# Designing a minibinder for ribosomal protein uL13

The target is bacterial large ribosomal subunit protein uL13.

Target sequence: MDTLSYKTISANKATADKQWVVVDAEGQSLGRLASKVAILLRGKHKPSFTPHVDCGDNVIVINSEKINLTGNKWNDKTYIRHTGYPGGQRSLTATEMFGKDPARLVEKSVKGMLPKNKLGAALFRNLNVVVGSEHTHAAQKPTAINLNEFK

Starting binder: SAELALRLNNRIKRLMLRMKDNLEDVLDNEDDENAGFRVYNDIIDIIQAAGDDIEEAVRIVRERYGGRMSEEDMERLLEMIRELMRAWIEYRNQ

A model of the two together, with the target as the first chain:
Amino acid sequence: MDTLSYKTISANKATADKQWVVVDAEGQSLGRLASKVAILLRGKHKPSFTPHVDCGDNVIVINSEKINLTGNKWNDKTYIRHTGYPGGQRSLTATEMFGKDPARLVEKSVKGMLPKNKLGAALFRNLNVVVGSEHTHAAQKPTAINLNEFK
Amino acid sequence: SAELALRLNNRIKRLMLRMKDNLEDVLDNEDDENAGFRVYNDIIDIIQAAGDDIEEAVRIVRERYGGRMSEEDMERLLEMIRELMRAWIEYRNQ
């Protein structure tokens, strides 16, 4: 039963203009990549931009394992997790997290640059980070944005 | 037309990302690694508040950030702002 209502379509007016974009993480510094992705997710470039509404694009990040983590700052940046045991708080450096799950490292870095509210959570759901060059969104015909052409 | 609107949309994205990279190159340092992105977000807010008034946006940015960078870097930034605002005005008029 397809039950799309006119109210649902109206409430998602800004999302009807969403594009699919793909960006290649290879050779990008983590911070520069994450801020570019956050800009694309936010959607302030659109005339339909409405504060408090998810107006941005769906973003696919490929080759997340090929980001550039050179430099000592990433050895110092930590992500805290609580193990649930007495005295069992653990932290991982960005370098350690990259070794275990590079896609998650990219995801957490982008999330840190989004609003810390319900809107930010909605924007984060439009992010798709993959390892390697293949993604599952070919039917959406995403537009490639070459991050190196901005230099 | 829809084709022109898409081209302008993509151009605006590229201009915004270029401006962000430039501000990070100019302003980021060991003590404040997010200075450029923070200033980028403020400039986008200034541009949106100025609407079609390009020279008002340029005046505000020069006043607020003229002391944060060389005159050469400021003039490059202001030209990026003009390019972005012209594209944005054209996009709104489609």
């Amino acid at each position: 039963m397809d039950t799309l209502s006119y109210k649902t379509i109206s409430a998602n007016k800004a999302t009807a203009d969403k594009q699919w974009v793909v960006v290649d993480a290879e050779g990008q510094s983590l911070g520069r990549l994450a801020s570019k992705v956050a800009i694309l997710l936010r959607g302030k470039h659109k005339p339909s931009f409405t504060p408090h509404v998810d107006c941005g694009d769906n973003v696919i990040v490929i080759n997340s394992e090929k980001i550039n983590l050179t430099g000592n700052k990433w050895n110092d940046k930590t992500y805290i997790r609580h193990t649930g045991y007495p005295g069992g708080q653990r932290s991982l450096t960005a370098t350690e997290m990259f070794g275990k799950d590079p896609a998650r490292l990219v995801e957490k870095s982008v999330k840190g640059m989004l609003p810390k509210n319900k809107l930010g959570a909605a924007l984060f759901r439009n992010l798709n980070v993959v390892v390697g060059s293949e993604h599952t969104h070919a039917a959406q015909k995403p537009t490639a944005i070459n991050l190196n052409e901005f230099k | 037309s829809a084709e022109l609107a898409l081209r302008l949309n993509n151009r605006i994205k590229r201009l915004m990302l270029r401006m962000k990279d430039n501000l990070e190159d100019v302003l980021d340092n060991e003590d404040d690694e997010n200075a450029g992105f923070r200033v980028y977000n403020d400039i986008i807010d200034i541009i949106q508040a100025a609407g079609d008034d390009i020279e008002e946006a340029v005046r505000i940015v020069r006043e607020r950030y003229g002391g944060r960078m060389s005159e050469e870097d400021m003039e490059r930034l202001l030209e990026m702002i003009r390019e972005l605002m012209r594209a944005w005005i054209e996009y709104r008029n489609q």

Everything said here about structures and binding comes from computer predictions, not measurements.

## The middle of helix 1

Problem: Binder Lys13 touches target Leu40 and His45, hydrogen-bonds to Gln19 and forms a salt bridge with Asp57. How does changing lysine 13 to isoleucine affect recognition?

Solution: Predicted recognition improves greatly, and this variant becomes the baseline. Ile13 gives up the polar links but packs against target Leu40, His45 and Ile145, a patch that seems to prefer a nonpolar partner.

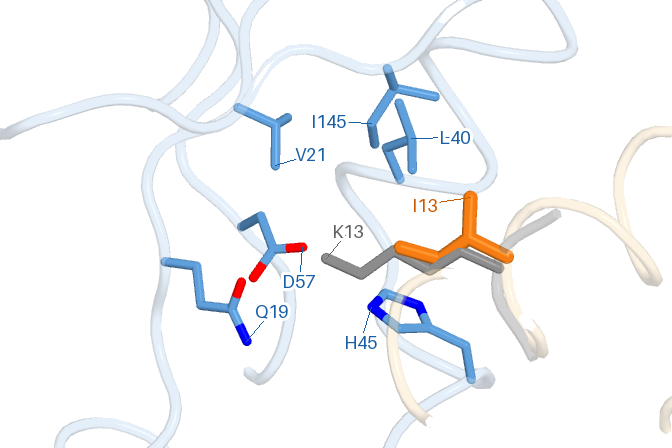
Lysine 13 (gray) to isoleucine (orange), with target residues including Leu40, His45 and Ile145 in blue. Dashes in these pictures mark polar contacts in a single prediction; only those that persist from model to model count as bonds in the text.

Problem: Binder Lys20 lies against target Ser35, Lys36 and Ile39, close to Arg32. Should lysine 20 to aspartate be avoided?

Solution: No, it boosts predicted binding and joins the baseline. Asp20 retains a hydrogen bond to target Ser35 and contact with Ile39. Removing a positive charge probably relieves repulsion from target Arg32.

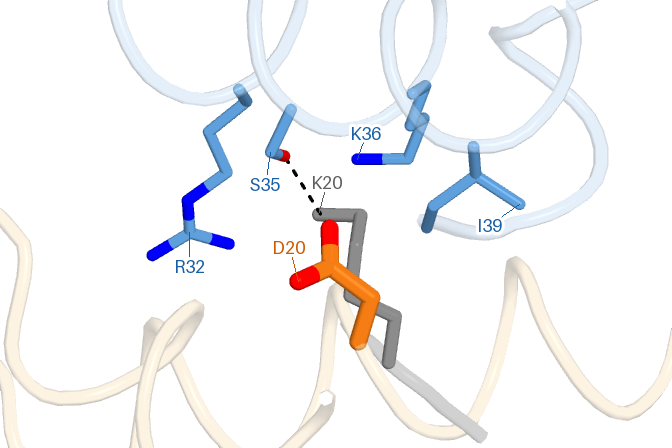
Lysine 20 to aspartate, with target Arg32, Ser35, Lys36 and Ile39.

## Helix 4, the loop and helix 2

Problem: Binder Tyr91, in helix 4, rests on target Pro47. Does tyrosine 91 to valine make a stronger binder?

Solution: No, it is predicted to be about equivalent, so the baseline stays. Valine still reaches target Pro47, suggesting that the aromatic ring is dispensable.

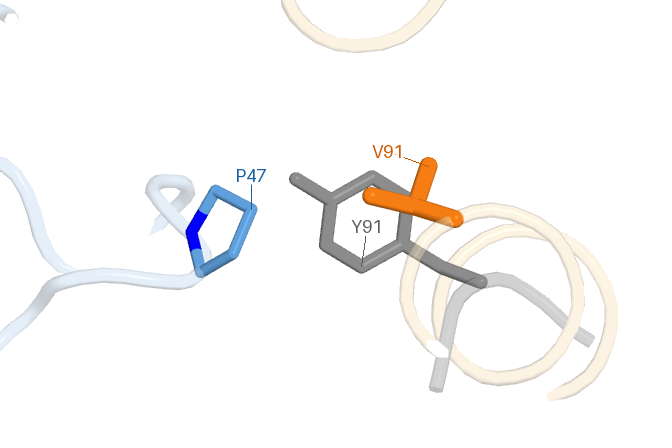
Tyrosine 91 to valine, beside target Pro47.

Problem: Binder loop residue Asp28 makes a backbone hydrogen bond with target Lys73. Does the aspartate 28 to glycine variant bind less well than the baseline?

Solution: Yes, far less well in the model. Gly28 has no lasting target contact, and binder Glu24 loses its hydrogen bond to target Ser35. Glycine may leave the loop too flexible.

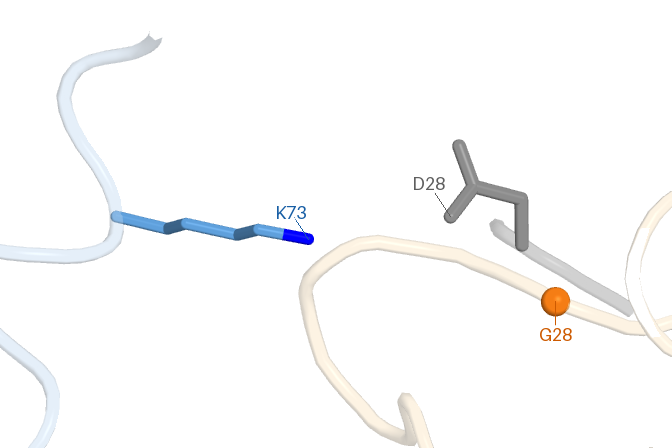
Aspartate 28 to glycine, beside target Lys73.

Problem: Binder Phe37, in helix 2, nestles against target Ser35, Ile39 and Met113. What does phenylalanine 37 to histidine do to recognition?

Solution: Predicted recognition suffers badly, and the binder cannot be placed reliably. A smaller, more polar ring probably suits this largely greasy patch poorly.

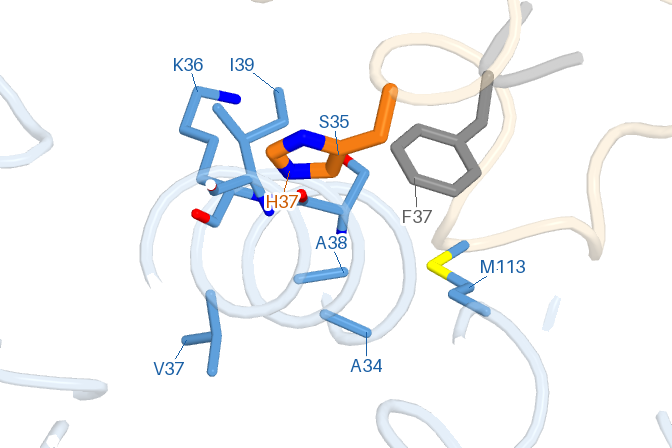
Phenylalanine 37 to histidine, overlaid on the earlier pose near target Ser35, Ile39 and Met113.

Problem: Binder Tyr91 contacts target Pro47. Should tyrosine 91 to glycine be avoided?

Solution: Yes, predicted binding drops sharply. The contact disappears, the binder shifts, and its Ile12 and Ile13 both leave target His45. Since valine is tolerated, some side-chain bulk seems necessary, though glycine may also loosen the helix.

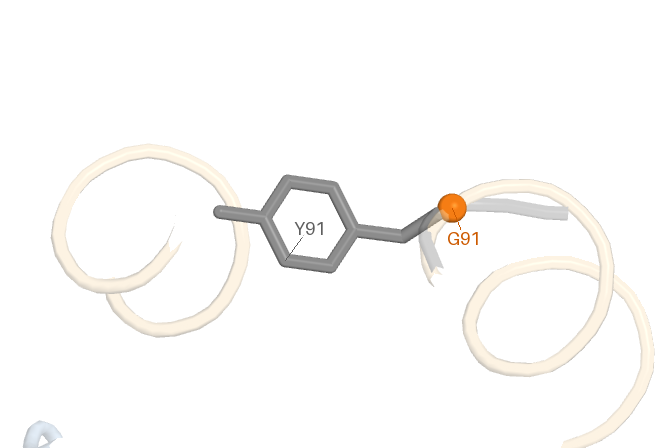
Tyrosine 91 to glycine, with the old binder overlaid on the new pose and no target residue near enough to draw.

## Helix 1 around target His45 and Ile39

Problem: Binder Met16 lies along target Lys44 and His45. Is the methionine 16 to leucine variant a stronger binder than the baseline?

Solution: No, it is predicted to be far weaker, with no dependable bound arrangement. Leucine's branched bulk may fit badly where flexible methionine can adapt.

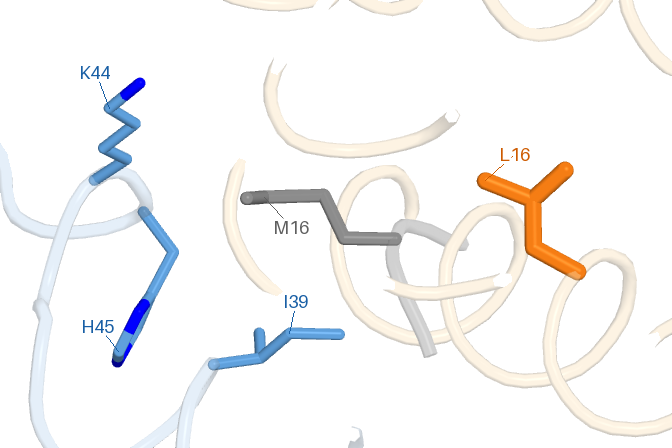
Methionine 16 to leucine, overlaid on the earlier pose near target Ile39, Lys44 and His45.

Problem: Binder Asn9 hydrogen-bonds to the backbone of target His45. Does the asparagine 9 to arginine variant bind less well?

Solution: Yes, computed binding is much poorer, and the binder's placement becomes uncertain. Arginine may be too long for a spot so near the target's backbone.

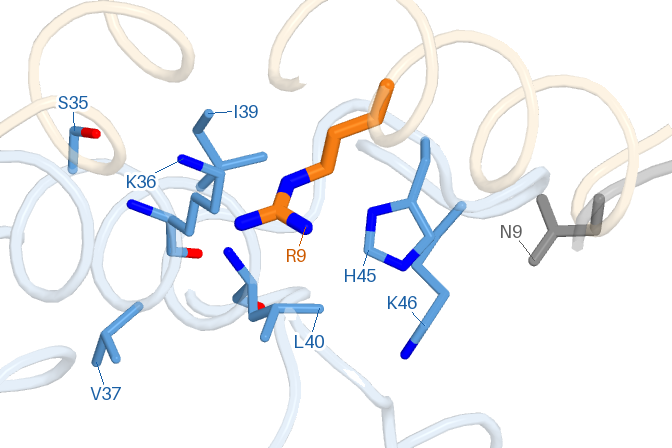
Asparagine 9 to arginine, overlaid on the earlier pose near target Leu40, His45 and Lys46.

Problem: Binder Ile12 leans on target His45. How does isoleucine 12 to glutamate affect recognition?

Solution: Modelled recognition suffers greatly, and no trustworthy complex emerges. The likely cost is putting a charged group where nonpolar packing is needed.

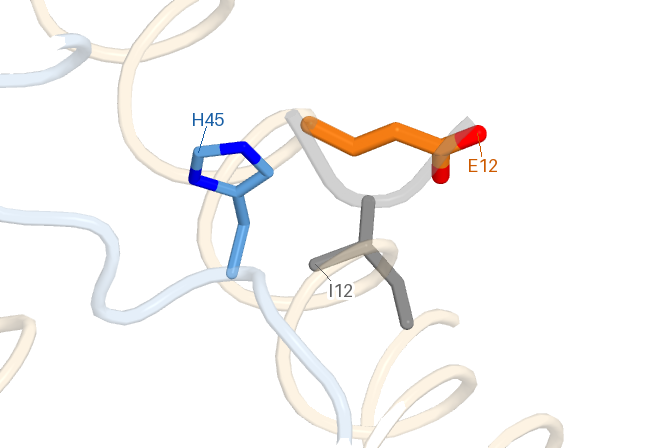
Isoleucine 12 to glutamate, overlaid on the earlier pose beside target His45.

Problem: Binder Leu17 sits among target Lys36, Ile39 and Phe150. Should leucine 17 to lysine be avoided?

Solution: Yes, predicted binding falls steeply, leaving no convincing fit. Lysine would probably bury a positive charge in a hydrophobic site, right beside target Lys36.

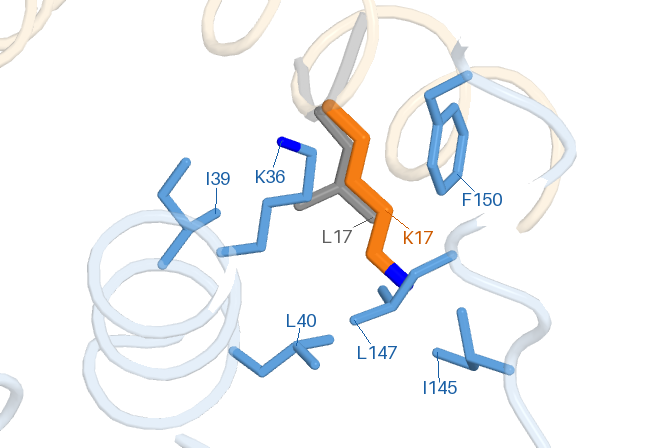
Leucine 17 to lysine, overlaid on the earlier pose near target Lys36, Ile39 and Phe150.

Problem: In the baseline, binder Ile13 touches target Leu40 and His45. Does isoleucine 13 to valine strengthen binding?

Solution: No, expected binding is roughly equivalent, and isoleucine stays. Valine keeps only the contact with target His45, so a smaller nonpolar group apparently suffices.

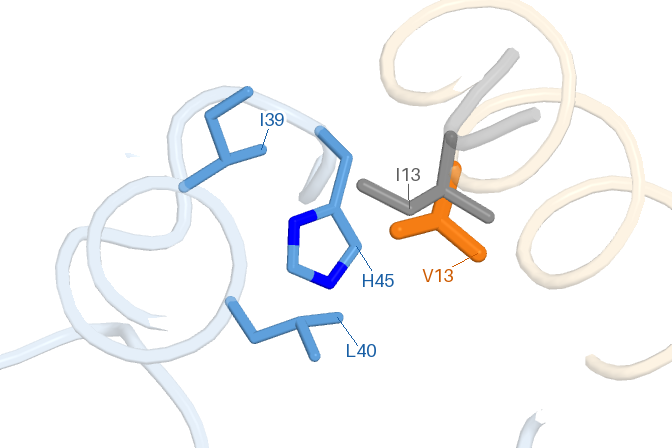
Isoleucine 13 to valine, with target Ile39, Leu40 and His45.

## Along the target's Arg32 to His45 stretch

Problem: Binder Asp20 hydrogen-bonds to target Ser35 and touches Ile39. Does the aspartate 20 to tryptophan variant bind less well?

Solution: Yes, it is predicted to bind far less well. Trp20 covers target Ser35, Lys36 and Ile39, but binder positions 20 and 24 both lose their hydrogen bonds to that serine. Despite new contacts elsewhere, the large ring may disrupt this polar cluster.

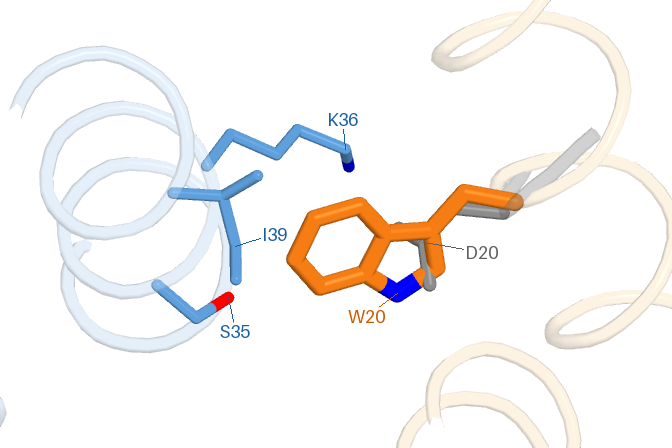
Aspartate 20 to tryptophan near target Ser35, Lys36 and Ile39, with the old binder overlaid on the new pose.

Problem: Binder Leu17 reaches target Lys36, Ile39 and Phe150. What is the effect of leucine 17 to valine on recognition?

Solution: Predicted recognition suffers severely, with no reliable placement. Being nonpolar is apparently not enough: valine is shorter and less favorable in a helix.

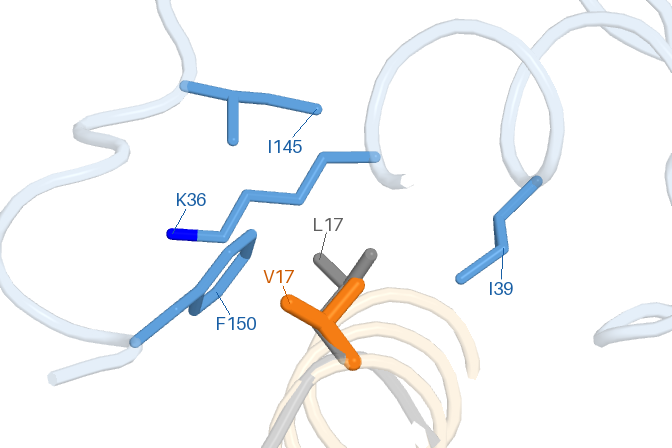
Leucine 17 to valine, with target Lys36, Ile39, Ile145 and Phe150.

Problem: Binder Glu24 lies against target Arg32 and hydrogen-bonds to Ser35. Should glutamate 24 to phenylalanine be avoided?

Solution: Yes, computed binding drops a long way. The ring touches target Gly31, Arg32 and Ser35, but this packing seemingly cannot replace a hydrogen bond and a negative charge beside arginine.

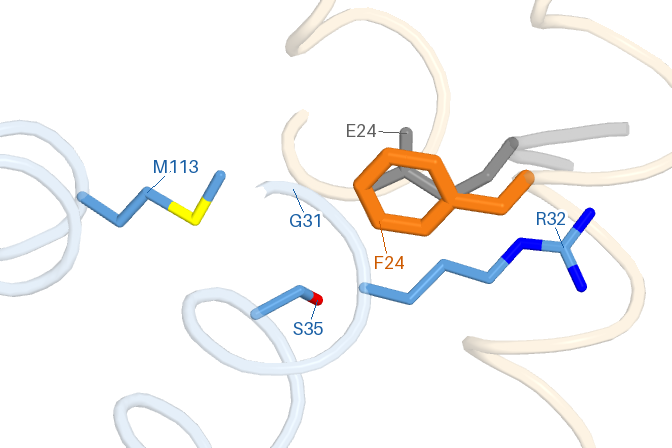
Glutamate 24 to phenylalanine, with target Gly31, Arg32, Ser35 and Met113.

Problem: Binder Phe37 spans target Ser35, Ile39 and Met113. Is the phenylalanine 37 to isoleucine variant a stronger binder?

Solution: No, it is modelled as much weaker, and its bound position is unclear. Together with histidine's result, this suggests that the patch needs a large, nonpolar ring.

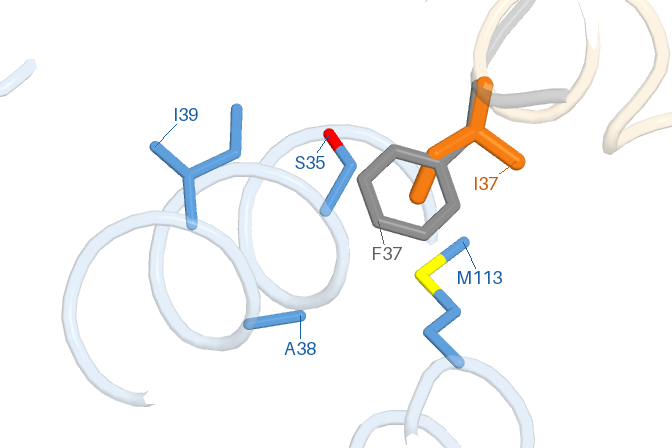
Phenylalanine 37 to isoleucine, overlaid on the earlier pose near target Ser35, Ala38, Ile39 and Met113.

Problem: Binder Met16 contacts target Lys44 and His45. Does the methionine 16 to serine variant bind less well?

Solution: No, it is predicted to bind better and becomes the baseline. Ser16 touches only target His45. Binder Asn9, Ile12 and Ile13 gain contacts with target Gln19, Pro47 and Ile145 respectively, while binder Arg14 leaves target Phe150. Unlike leucine, small serine may let the helix settle more snugly.

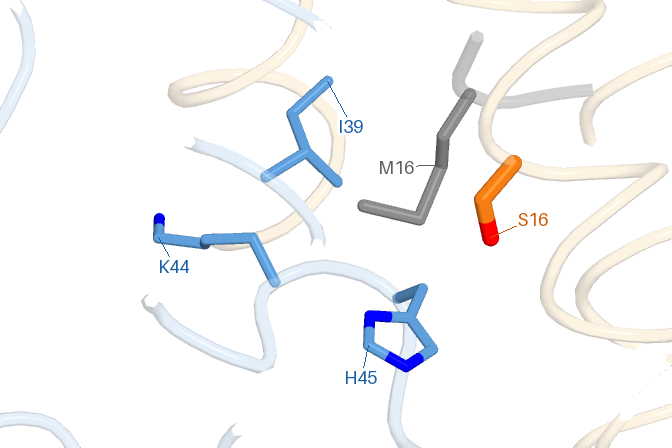
Methionine 16 to serine, with target Ile39, Lys44 and His45.

Problem: Binder Asp20 now forms a salt bridge with target Lys36, alongside its Ser35 and Ile39 contacts. How does aspartate 20 to leucine affect recognition?

Solution: Predicted recognition looks essentially the same, so aspartate stays. Leu20 rests against target Ser35 and Lys36 without polar bonds. Aspartate's earlier gain may therefore owe more to removing lysine than to adding an acid.

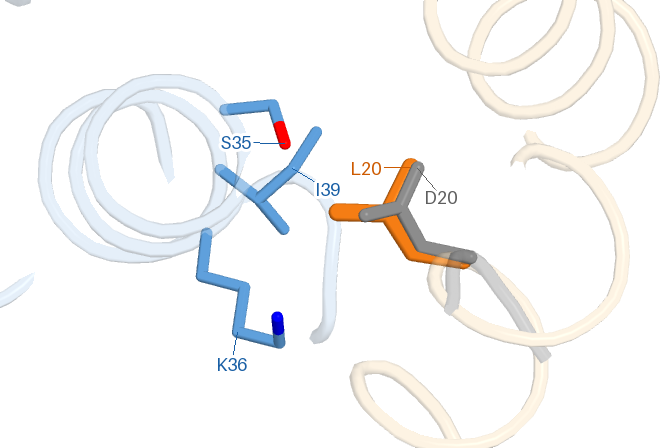
Aspartate 20 to leucine, with target Ser35, Lys36 and Ile39.

## The whole interface

The best design combines three substitutions: lysine 13 to isoleucine, methionine 16 to serine and lysine 20 to aspartate. It is predicted to bind far better than the start.

Final binder: SAELALRLNNRIIRLSLRMDDNLEDVLDNEDDENAGFRVYNDIIDIIQAAGDDIEEAVRIVRERYGGRMSEEDMERLLEMIRELMRAWIEYRNQ

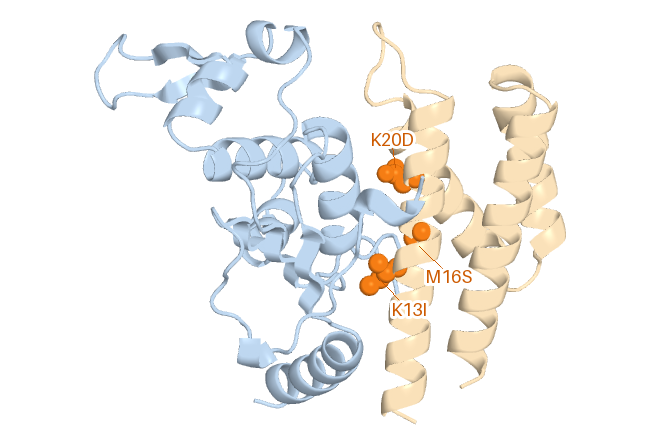
The final complex, with the target pale blue, the binder pale orange and the substituted side chains as orange spheres.

The predictions favor a nonpolar center on the binder: Ile12 against target His45, isoleucine or valine at 13, Leu17 against target Ile39 and Phe150, and Phe37 against target Ile39 and Met113. They prefer small serine at binder position 16 and compact, polar asparagine at 9, and accept tyrosine or valine at 91 against target Pro47.

Beside this center, the binder's acidic Asp21, Glu24 and Asp25 pair with target Arg32, while binder position 20 accepts aspartate or leucine. On the binder, the predictions argue against lysine at 13, 17 or 20, glutamate at 12, and glycine at 28 or 91. They also disfavor arginine at 9, leucine at 16, bulky rings at 20 or 24, and smaller replacements for Leu17 or Phe37.